# Side-chain replacements in a minibinder against a phage protein

Target, a phage protein: MARLSDLVNVNINRDSITIQGTPIPVIFTFKSFPYIEEAYGKPYHVFENDINRMLVGKNVRLGKNEIRLMNALIYAMVRSGGTHCTLAEIEGAIPLSDLPGIFQTALNIFNNQNFQKSDMDKIKTEKKN

Starting binder: DDDDDDDLKKLKRFKRFYIKITLFLLKFVLRLLGNKNFSKKEEKYYEDSLKNLKKAAKEAGELDDDYKEIIDDLYDKVKKKAK

The predicted pose of the binder on its target:
């Protein structure tokens, strides 16, 4: 009986982040949104609207609101990856020096999602032509 | 069945959300890296990420003037870090 991993790449949604030198498995899928809601304490559409507000703002400071959004995302990735934790543990465990690497890994996961969206763009382009 | 139609709407909403999260992450990562000089590999990675995101946002109807400005500003930052 064929395994799914023999047929397709099963790792497009998963990676590993390093917290204090320890690799932690992370996943992000649409099934991760309940973890965002748990950490943020609000429905995902409020989280999404708050992200959009931060994007369009001219303030480039890393304020407490941006940190809260970031920690909710990290929490969701870590919990989805199978590691049990609380939001407070996420907030307390990550030194500032680890943040660039963690967010680069998150970006890699979301870029892999955008690669699949690029395949859909090929379909749209053919319809126009 | 209504559940199938609701799932399609959720998928479309989630794809728009992914675009927003990716742009947010790009903005934050480039901010966190500060004055770090980029290698050619790093420059290409971020330039390709921004290019693909802009294309995906345009095709999804999410590329308004604000998103264009943010993406262009980030592209300029990547170019400056590569020099």

All structures and binding effects described here were inferred by computation, and none was measured.

## Helix 1 and its flanking helices

In round 1, the L33E/S49E/Y67F form of the binder was predicted to grip the target less tightly than the starting design, which was kept. On helix 2, S49 had hydrogen-bonded to target N111, which glutamate only grazed. On helix 3, F67 lost the tyrosine's hydrogen bond to target N52 and its packing on L55. E33 settled against target P100, but the pose shifted and binder K20 lost its salt bridge.

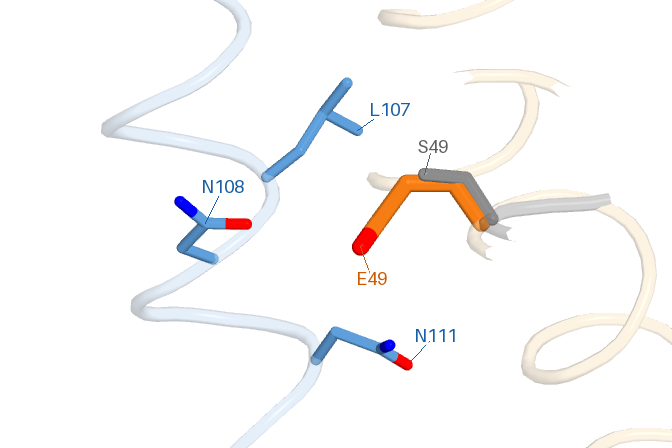
S49E near target L107, N108 and N111, with the old binder laid onto the new pose (old side chain gray, new orange, target residues blue). In every panel, a dashed line is a polar contact in that particular model; the discussion ignores those that don't recur across predictions.

Round 2 combined F14M, Y18R and Y67M, with no appreciable effect on affinity expected, and the starting design stayed. Neither methionine held a steady contact. R18 kept target F110 and Q113 but lost F28 and lay near the like-charged K117. A new hydrogen bond from binder K20 to target N52 may have partly compensated.

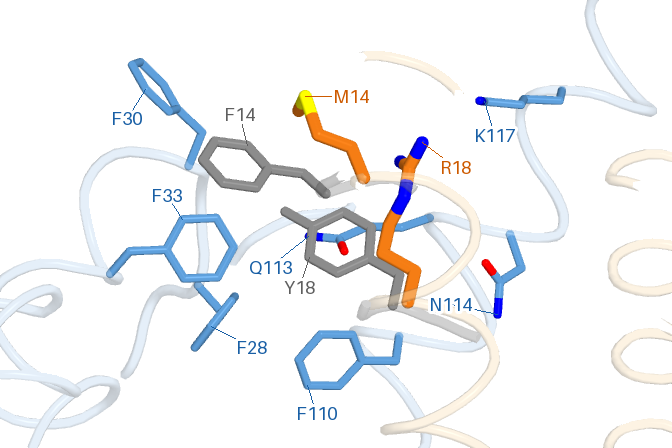
Y18R and F14M with target F28, F30, F33, F110, Q113 and K117.

Following F14M, K20Y and Y45F in round 3, the complex showed impaired predicted binding, so none was retained. M14 still packed on target F30 and F33. Y20 packed on target N52 and L55 but could not form the lysine's salt bridge to E48. F45, lacking a hydroxyl, gave up hydrogen bonds to target N108 and N111. No single loss could be assigned the blame.

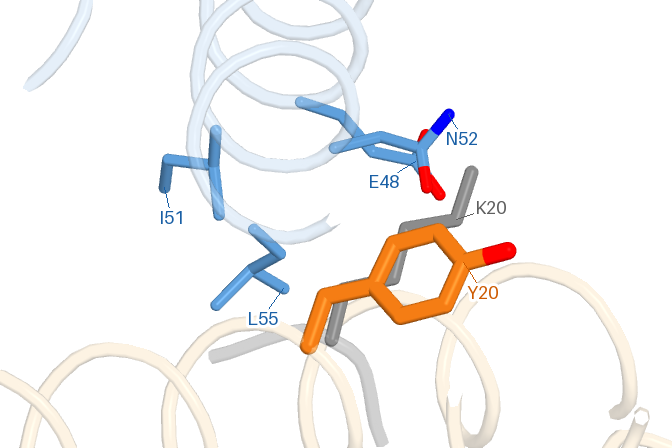
K20Y with target E48, I51, N52 and L55.

The round 4 binder, carrying L11I, F28Y and Y45F, outperformed the starting design in predicted binding and became the best design so far. I11 reached target I123, whereas leucine had made no steady contact. Y28 stayed on target L62 and E66, traded M70 for V60, and hydrogen-bonded to the backbone of N59, a natural partner for a hydroxyl beside a loop. F45 packed on target Q104, L107 and N108. The gain belonged to the combination, as Y45F had also appeared in round 3.

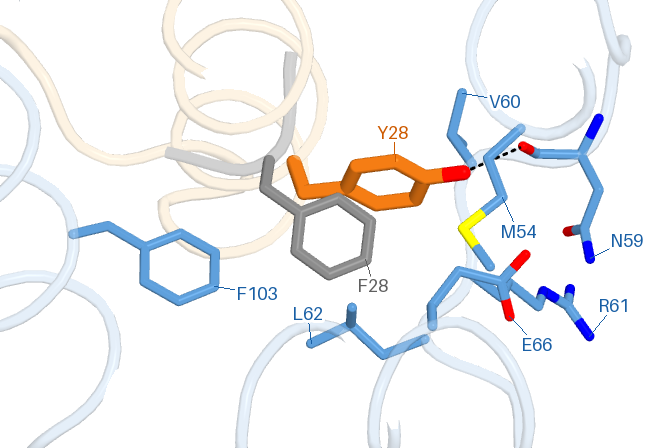
F28Y with target N59, V60, R61, L62 and E66.

Predicted binding by the F14W/F45E variant of round 5 trailed that of the best design so far, and it was dropped. The larger W14 added target T29 and Q113 to its contacts with F30 and F33. E45, however, lost the ring's packing on target Q104, L107 and N108, suggesting that a charge suited this partly nonpolar surface poorly.

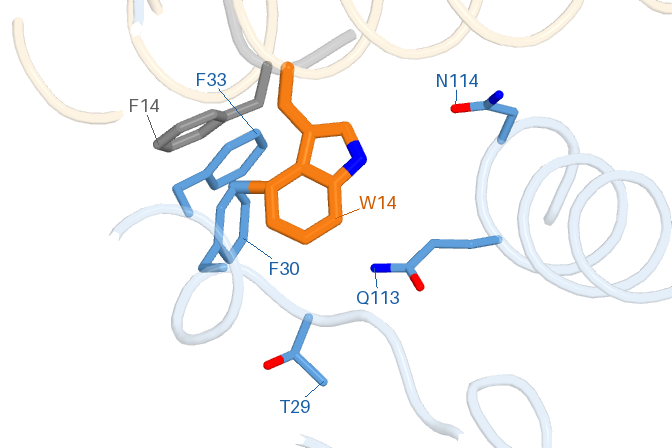
F14W with target T29, F30, F33 and Q113.

## The middle of helix 1

Next to the best design so far, the R16Q/F24Y/A56G variant of round 6 was predicted to bind far worse and was discarded. Neutral Q16 lost the salt bridge to target E48, and G56 lost its contact with target F115; glycine also tends to destabilize helices. Y24 added target L55, V60 and M70 to M54 and L69, but brought a polar hydroxyl into nonpolar surroundings.

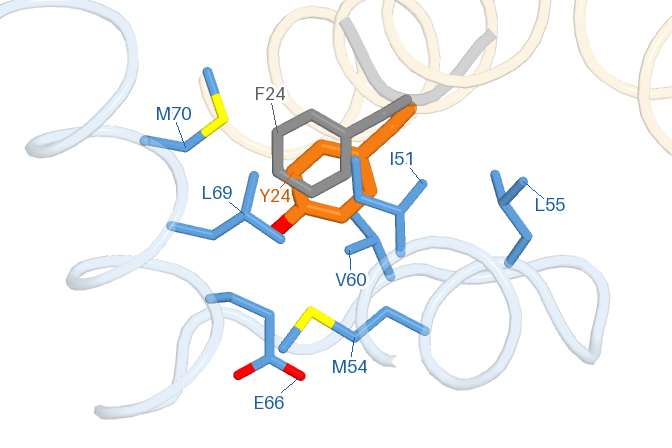
F24Y with target M54, L55, V60, L69 and M70.

In round 7, the F14M/Y28L form was predicted to grip the target about as tightly as the best design so far, which was retained. M14 preserved the packing on target F30 and F33. L28 gave up the hydrogen bond to target N59 and packed instead on M70 and F103, so nonpolar contact apparently could stand in for that bond.

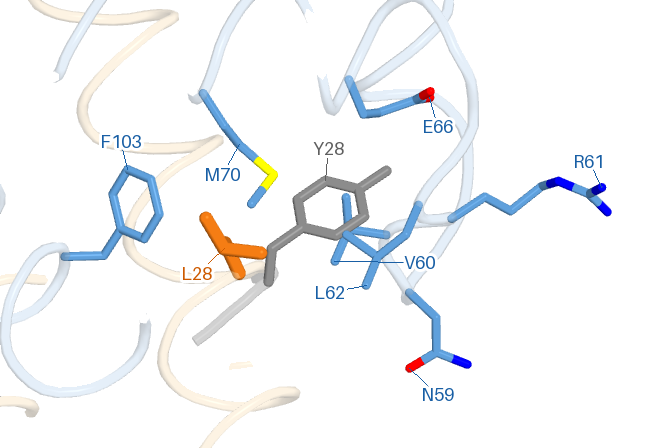
Y28L with target N59, V60, L62, E66, M70 and F103.

Round 8 introduced F24M, K27E and Y67W, whose expected effect on affinity was strongly detrimental; none was kept. K27 had hydrogen-bonded to the target backbone at M54, L55 and G57. Glutamate cannot donate such bonds and merely rested on target V60, a plausible cause of the decline. Meanwhile, M24 exchanged target L69 for I51, and W67 left target L55 and only brushed N52.

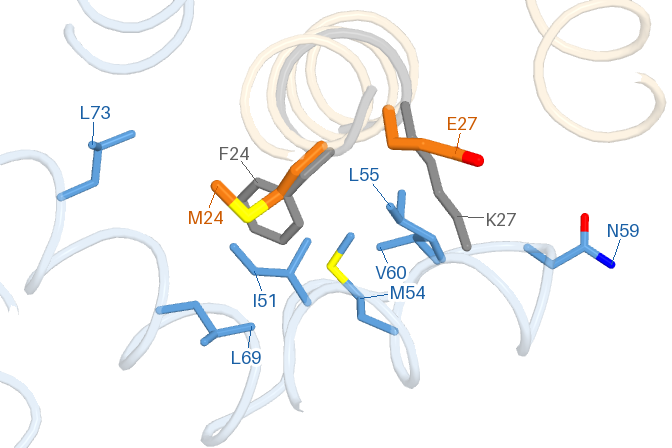
F24M and K27E with target I51, M54, L55, V60 and L69.

Following R13Y, I21L and F24N in round 9, predicted binding was severely impaired, and the variant was set aside. It could not be placed reliably on the target, so its contacts were unknown. R13 had been marginal, but I21 had packed on target F47, I51, L73 and F110, and F24 on M54 and L69. Small, polar asparagine was probably a poor substitute for that ring.

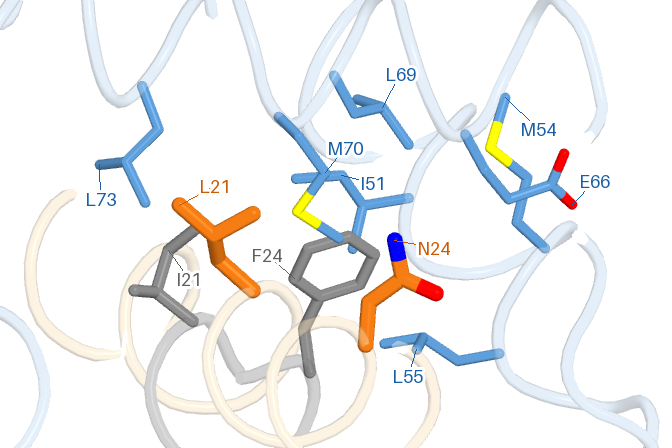
F24N and I21L with target I51, M54, L69, M70 and L73.

The round 10 binder, carrying K20Q, L25A and Y46E, fell far below the best design so far in predicted binding and was rejected. L25 had nestled among target L73, F103, A106, L107 and F110. Alanine reached only M70 and F103, probably leaving the site underfilled, and the pose moved. Q20 traded target E48 and N52 for L55, while E46 lost what little contact the tyrosine had made.

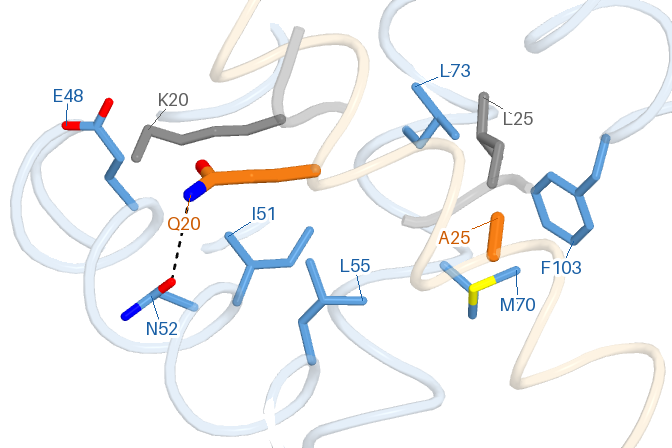
L25A and K20Q with target E48, N52, L55, M70, L73 and F103.

Predicted binding by the F24Y/Y67S variant of round 11 lagged behind that of the best design so far, which stood. Y24 added target M70 without gaining a hydrogen bond, and S67 lost the packing on target L55. Since position 67 had lost its contacts without evident net cost in round 2, the hydroxyl at position 24 was a reasonable suspect.

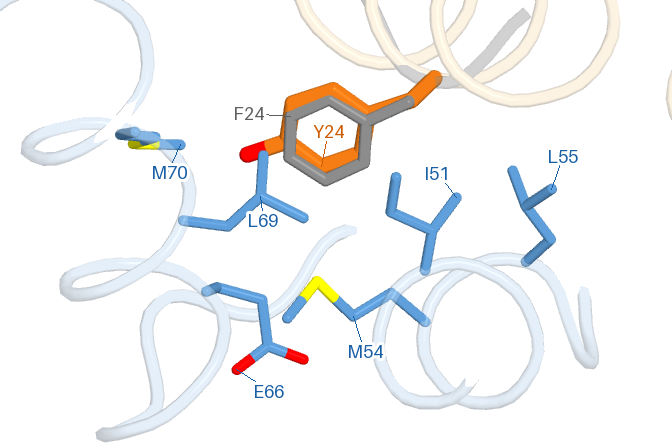
F24Y with target M54, L69 and M70.

Compared with the best design so far, the K15E/L23W variant of round 12 was predicted to bind about equally well and was not adopted. E15 exchanged a hydrogen bond to the backbone of target N114 for contact with the oppositely charged K117. W23 packed on target L55 just as leucine had, its extra bulk finding no new partner.

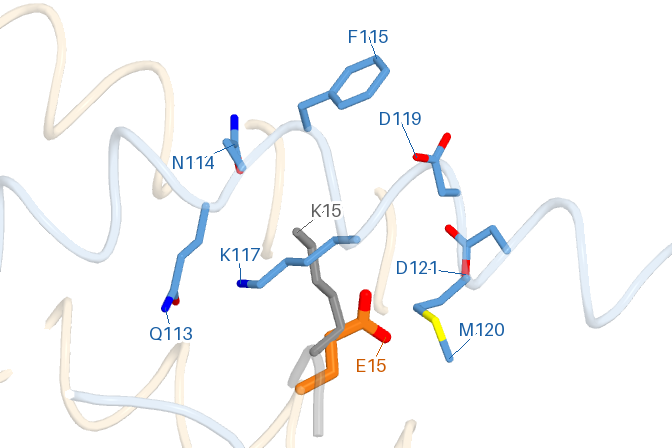
K15E with target Q113, N114, F115 and K117.

## The length of helix 1

In round 13, the R13K/K20V form was predicted to grip the target more tightly and became the best design so far. R13 had only skimmed target Y44, whereas K13 packed on both F33 and Y44. V20 gave up the hydrogen bond to target N52 but kept E48 and gained I51. Both replacements plausibly improved nonpolar packing, although neither was tested alone.

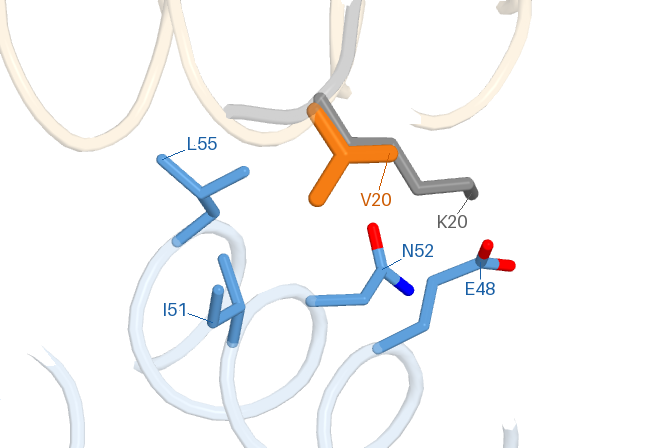
K20V with target E48, I51, N52 and L55.

Round 14 brought R16N, Y18Q and I21V, with a detrimental expected effect on affinity, and was not carried forward. N16 lost the salt bridge to target E48, as glutamine had in round 6. Q18 stayed on target F110 but lost N114 and hydrogen-bonded to Q113 instead of N111. V21 still reached target L73 and F110, though with less bulk.

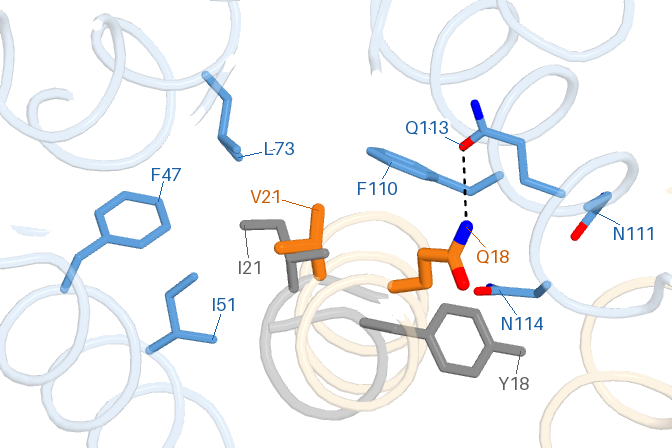
Y18Q and I21V with target L73, F110, N111, Q113 and N114.

Following L25F and I70V in round 15, the complex showed greatly impaired predicted binding, and both were discarded. F25 kept target L73, F103, L107 and F110 and added A106, while the shorter V70 nearly lost hold of target L55 and V56. These contacts hardly explained so large a decline, though the rigid ring may have crowded a site that fitted leucine.

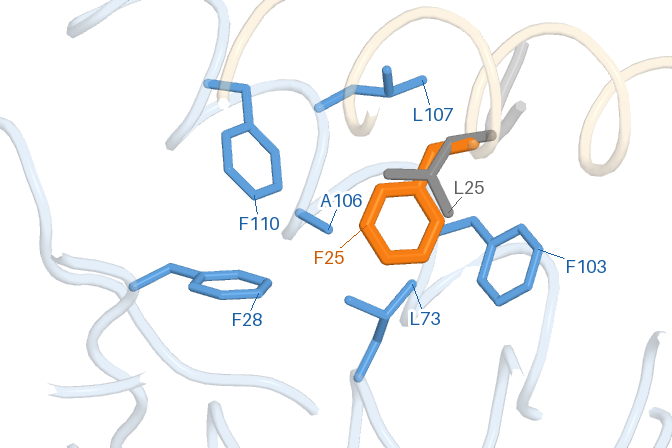
L25F with target L73, F103, A106, L107 and F110.

The round 16 binder, carrying Y18R and R31Y, underperformed the best design so far in predicted binding and was dropped. R18 replaced the hydrogen bond to target N111 with bonds to N114 and the Q113 backbone. Y31 still packed on target V60 but lost the arginine's bond to its backbone. Y18R had been tolerated in round 2, which tentatively implicated position 31.

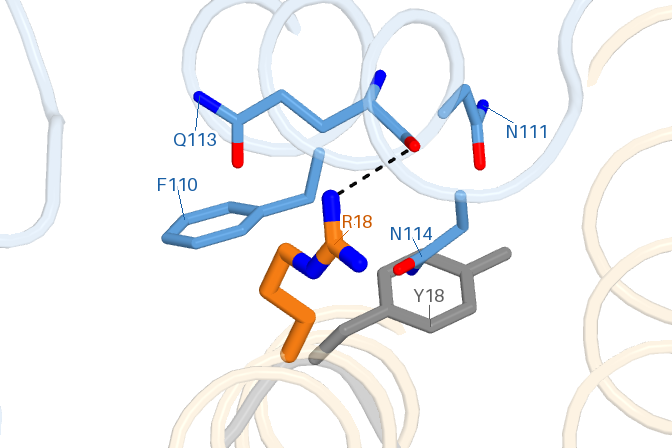
Y18R with target F110, N111, Q113 and N114.

Predicted binding by the V29A/L32A/Y46T variant of round 17 fell far short of the best design so far, and it was abandoned without yielding a trustworthy pose. V29 and L32 had covered target P100 and F103, with L32 also reaching L62 and L99, and Y46 had hydrogen-bonded to target Q104. Shortening all three probably left too little contact with this patch.

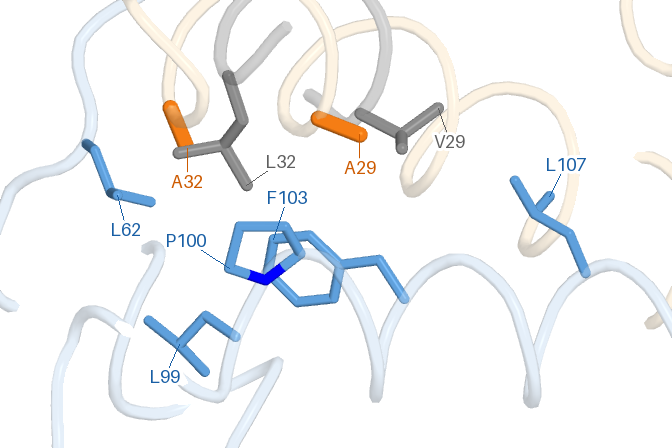
L32A and V29A with target L62, L99, P100 and F103.

Next to the best design so far, the R16Y/L23F/V29A variant of round 18 was predicted to bind much worse and was not kept. Y16 touched target E48 but could form no salt bridge, and F23 simply took over the contact with target L55. A29 held target F103 but lost P100. Binder D66 and I70 also lost contact with target V56 and L55, respectively.

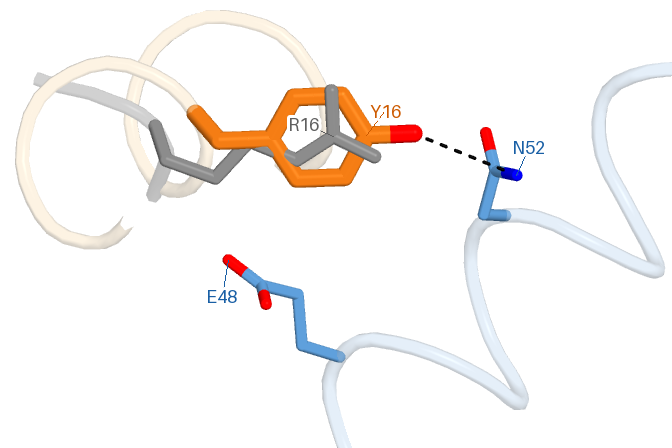
R16Y with target E48 and N52.

In round 19, the K13E/F14W form was predicted to grip the target far less tightly than the best design so far and was rejected. E13 lost the packing on target F33 and Y44, perhaps because glutamate offers a shorter nonpolar stem than lysine. W14 kept target T29, F30 and F33 and swapped Q113 for F28, but may also have contributed, as it did not improve predicted binding in round 5 either.

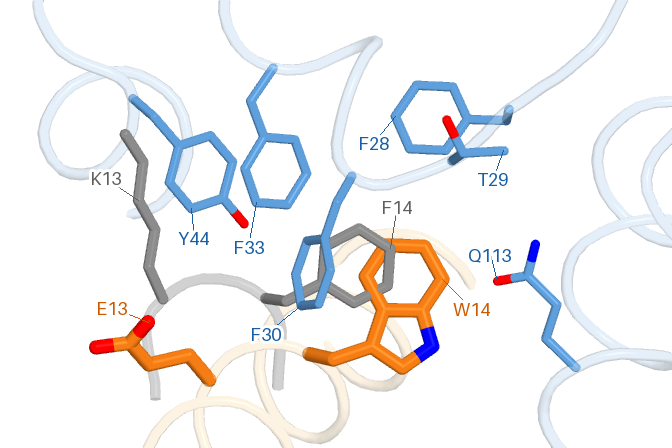
F14W and K13E with target F28, T29, F30, F33, Y44 and Q113.

## The interface as a whole

The best design overall came from round 13 and carried L11I, R13K, K20V, F28Y and Y45F. It was predicted to bind far better than the starting design, with a confidently modelled interface.

Final binder: DDDDDDDLKKIKKFKRFYIVITLFLLKYVLRLLGNKNFSKKEEKFYEDSLKNLKKAAKEAGELDDDYKEIIDDLYDKVKKKAK

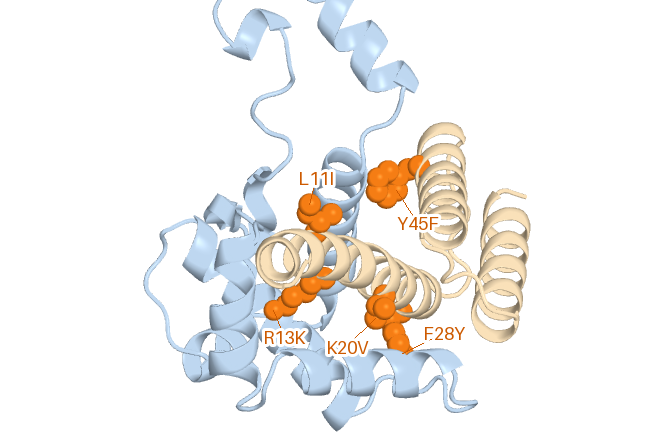
The final complex, with the target pale blue, the binder pale orange and side chains that differ from the start as orange spheres.

The predictions favored a long nonpolar face on helix 1. Binder F14 and F17 met the aromatic patch around target F33, I21 and L25 lay against target L73 and F110, and F24 sat among target I51, L55, L69 and M70. Binder V29 and L32 covered target P100 and F103. On the flanking helices, F45 packed on target L107, and I70 on L55 and V56.

Around this core, the predictions favored the pairing of binder K13 with V20, arginine at 16 opposite target E48, and hydrogen-bond donors at 27 and 31 facing the target backbone. Methionine at 14, tryptophan at 23 and leucine at 28 appeared tolerable.

Because replacements were always combined, the cautions were inferences. The predictions disfavored variants with polar groups at 24, either alanine or phenylalanine at 25, shortened side chains at 29, 32 or 70, tryptophan at 14, no positive charge at 16, or glutamate at 13, 27 or 45.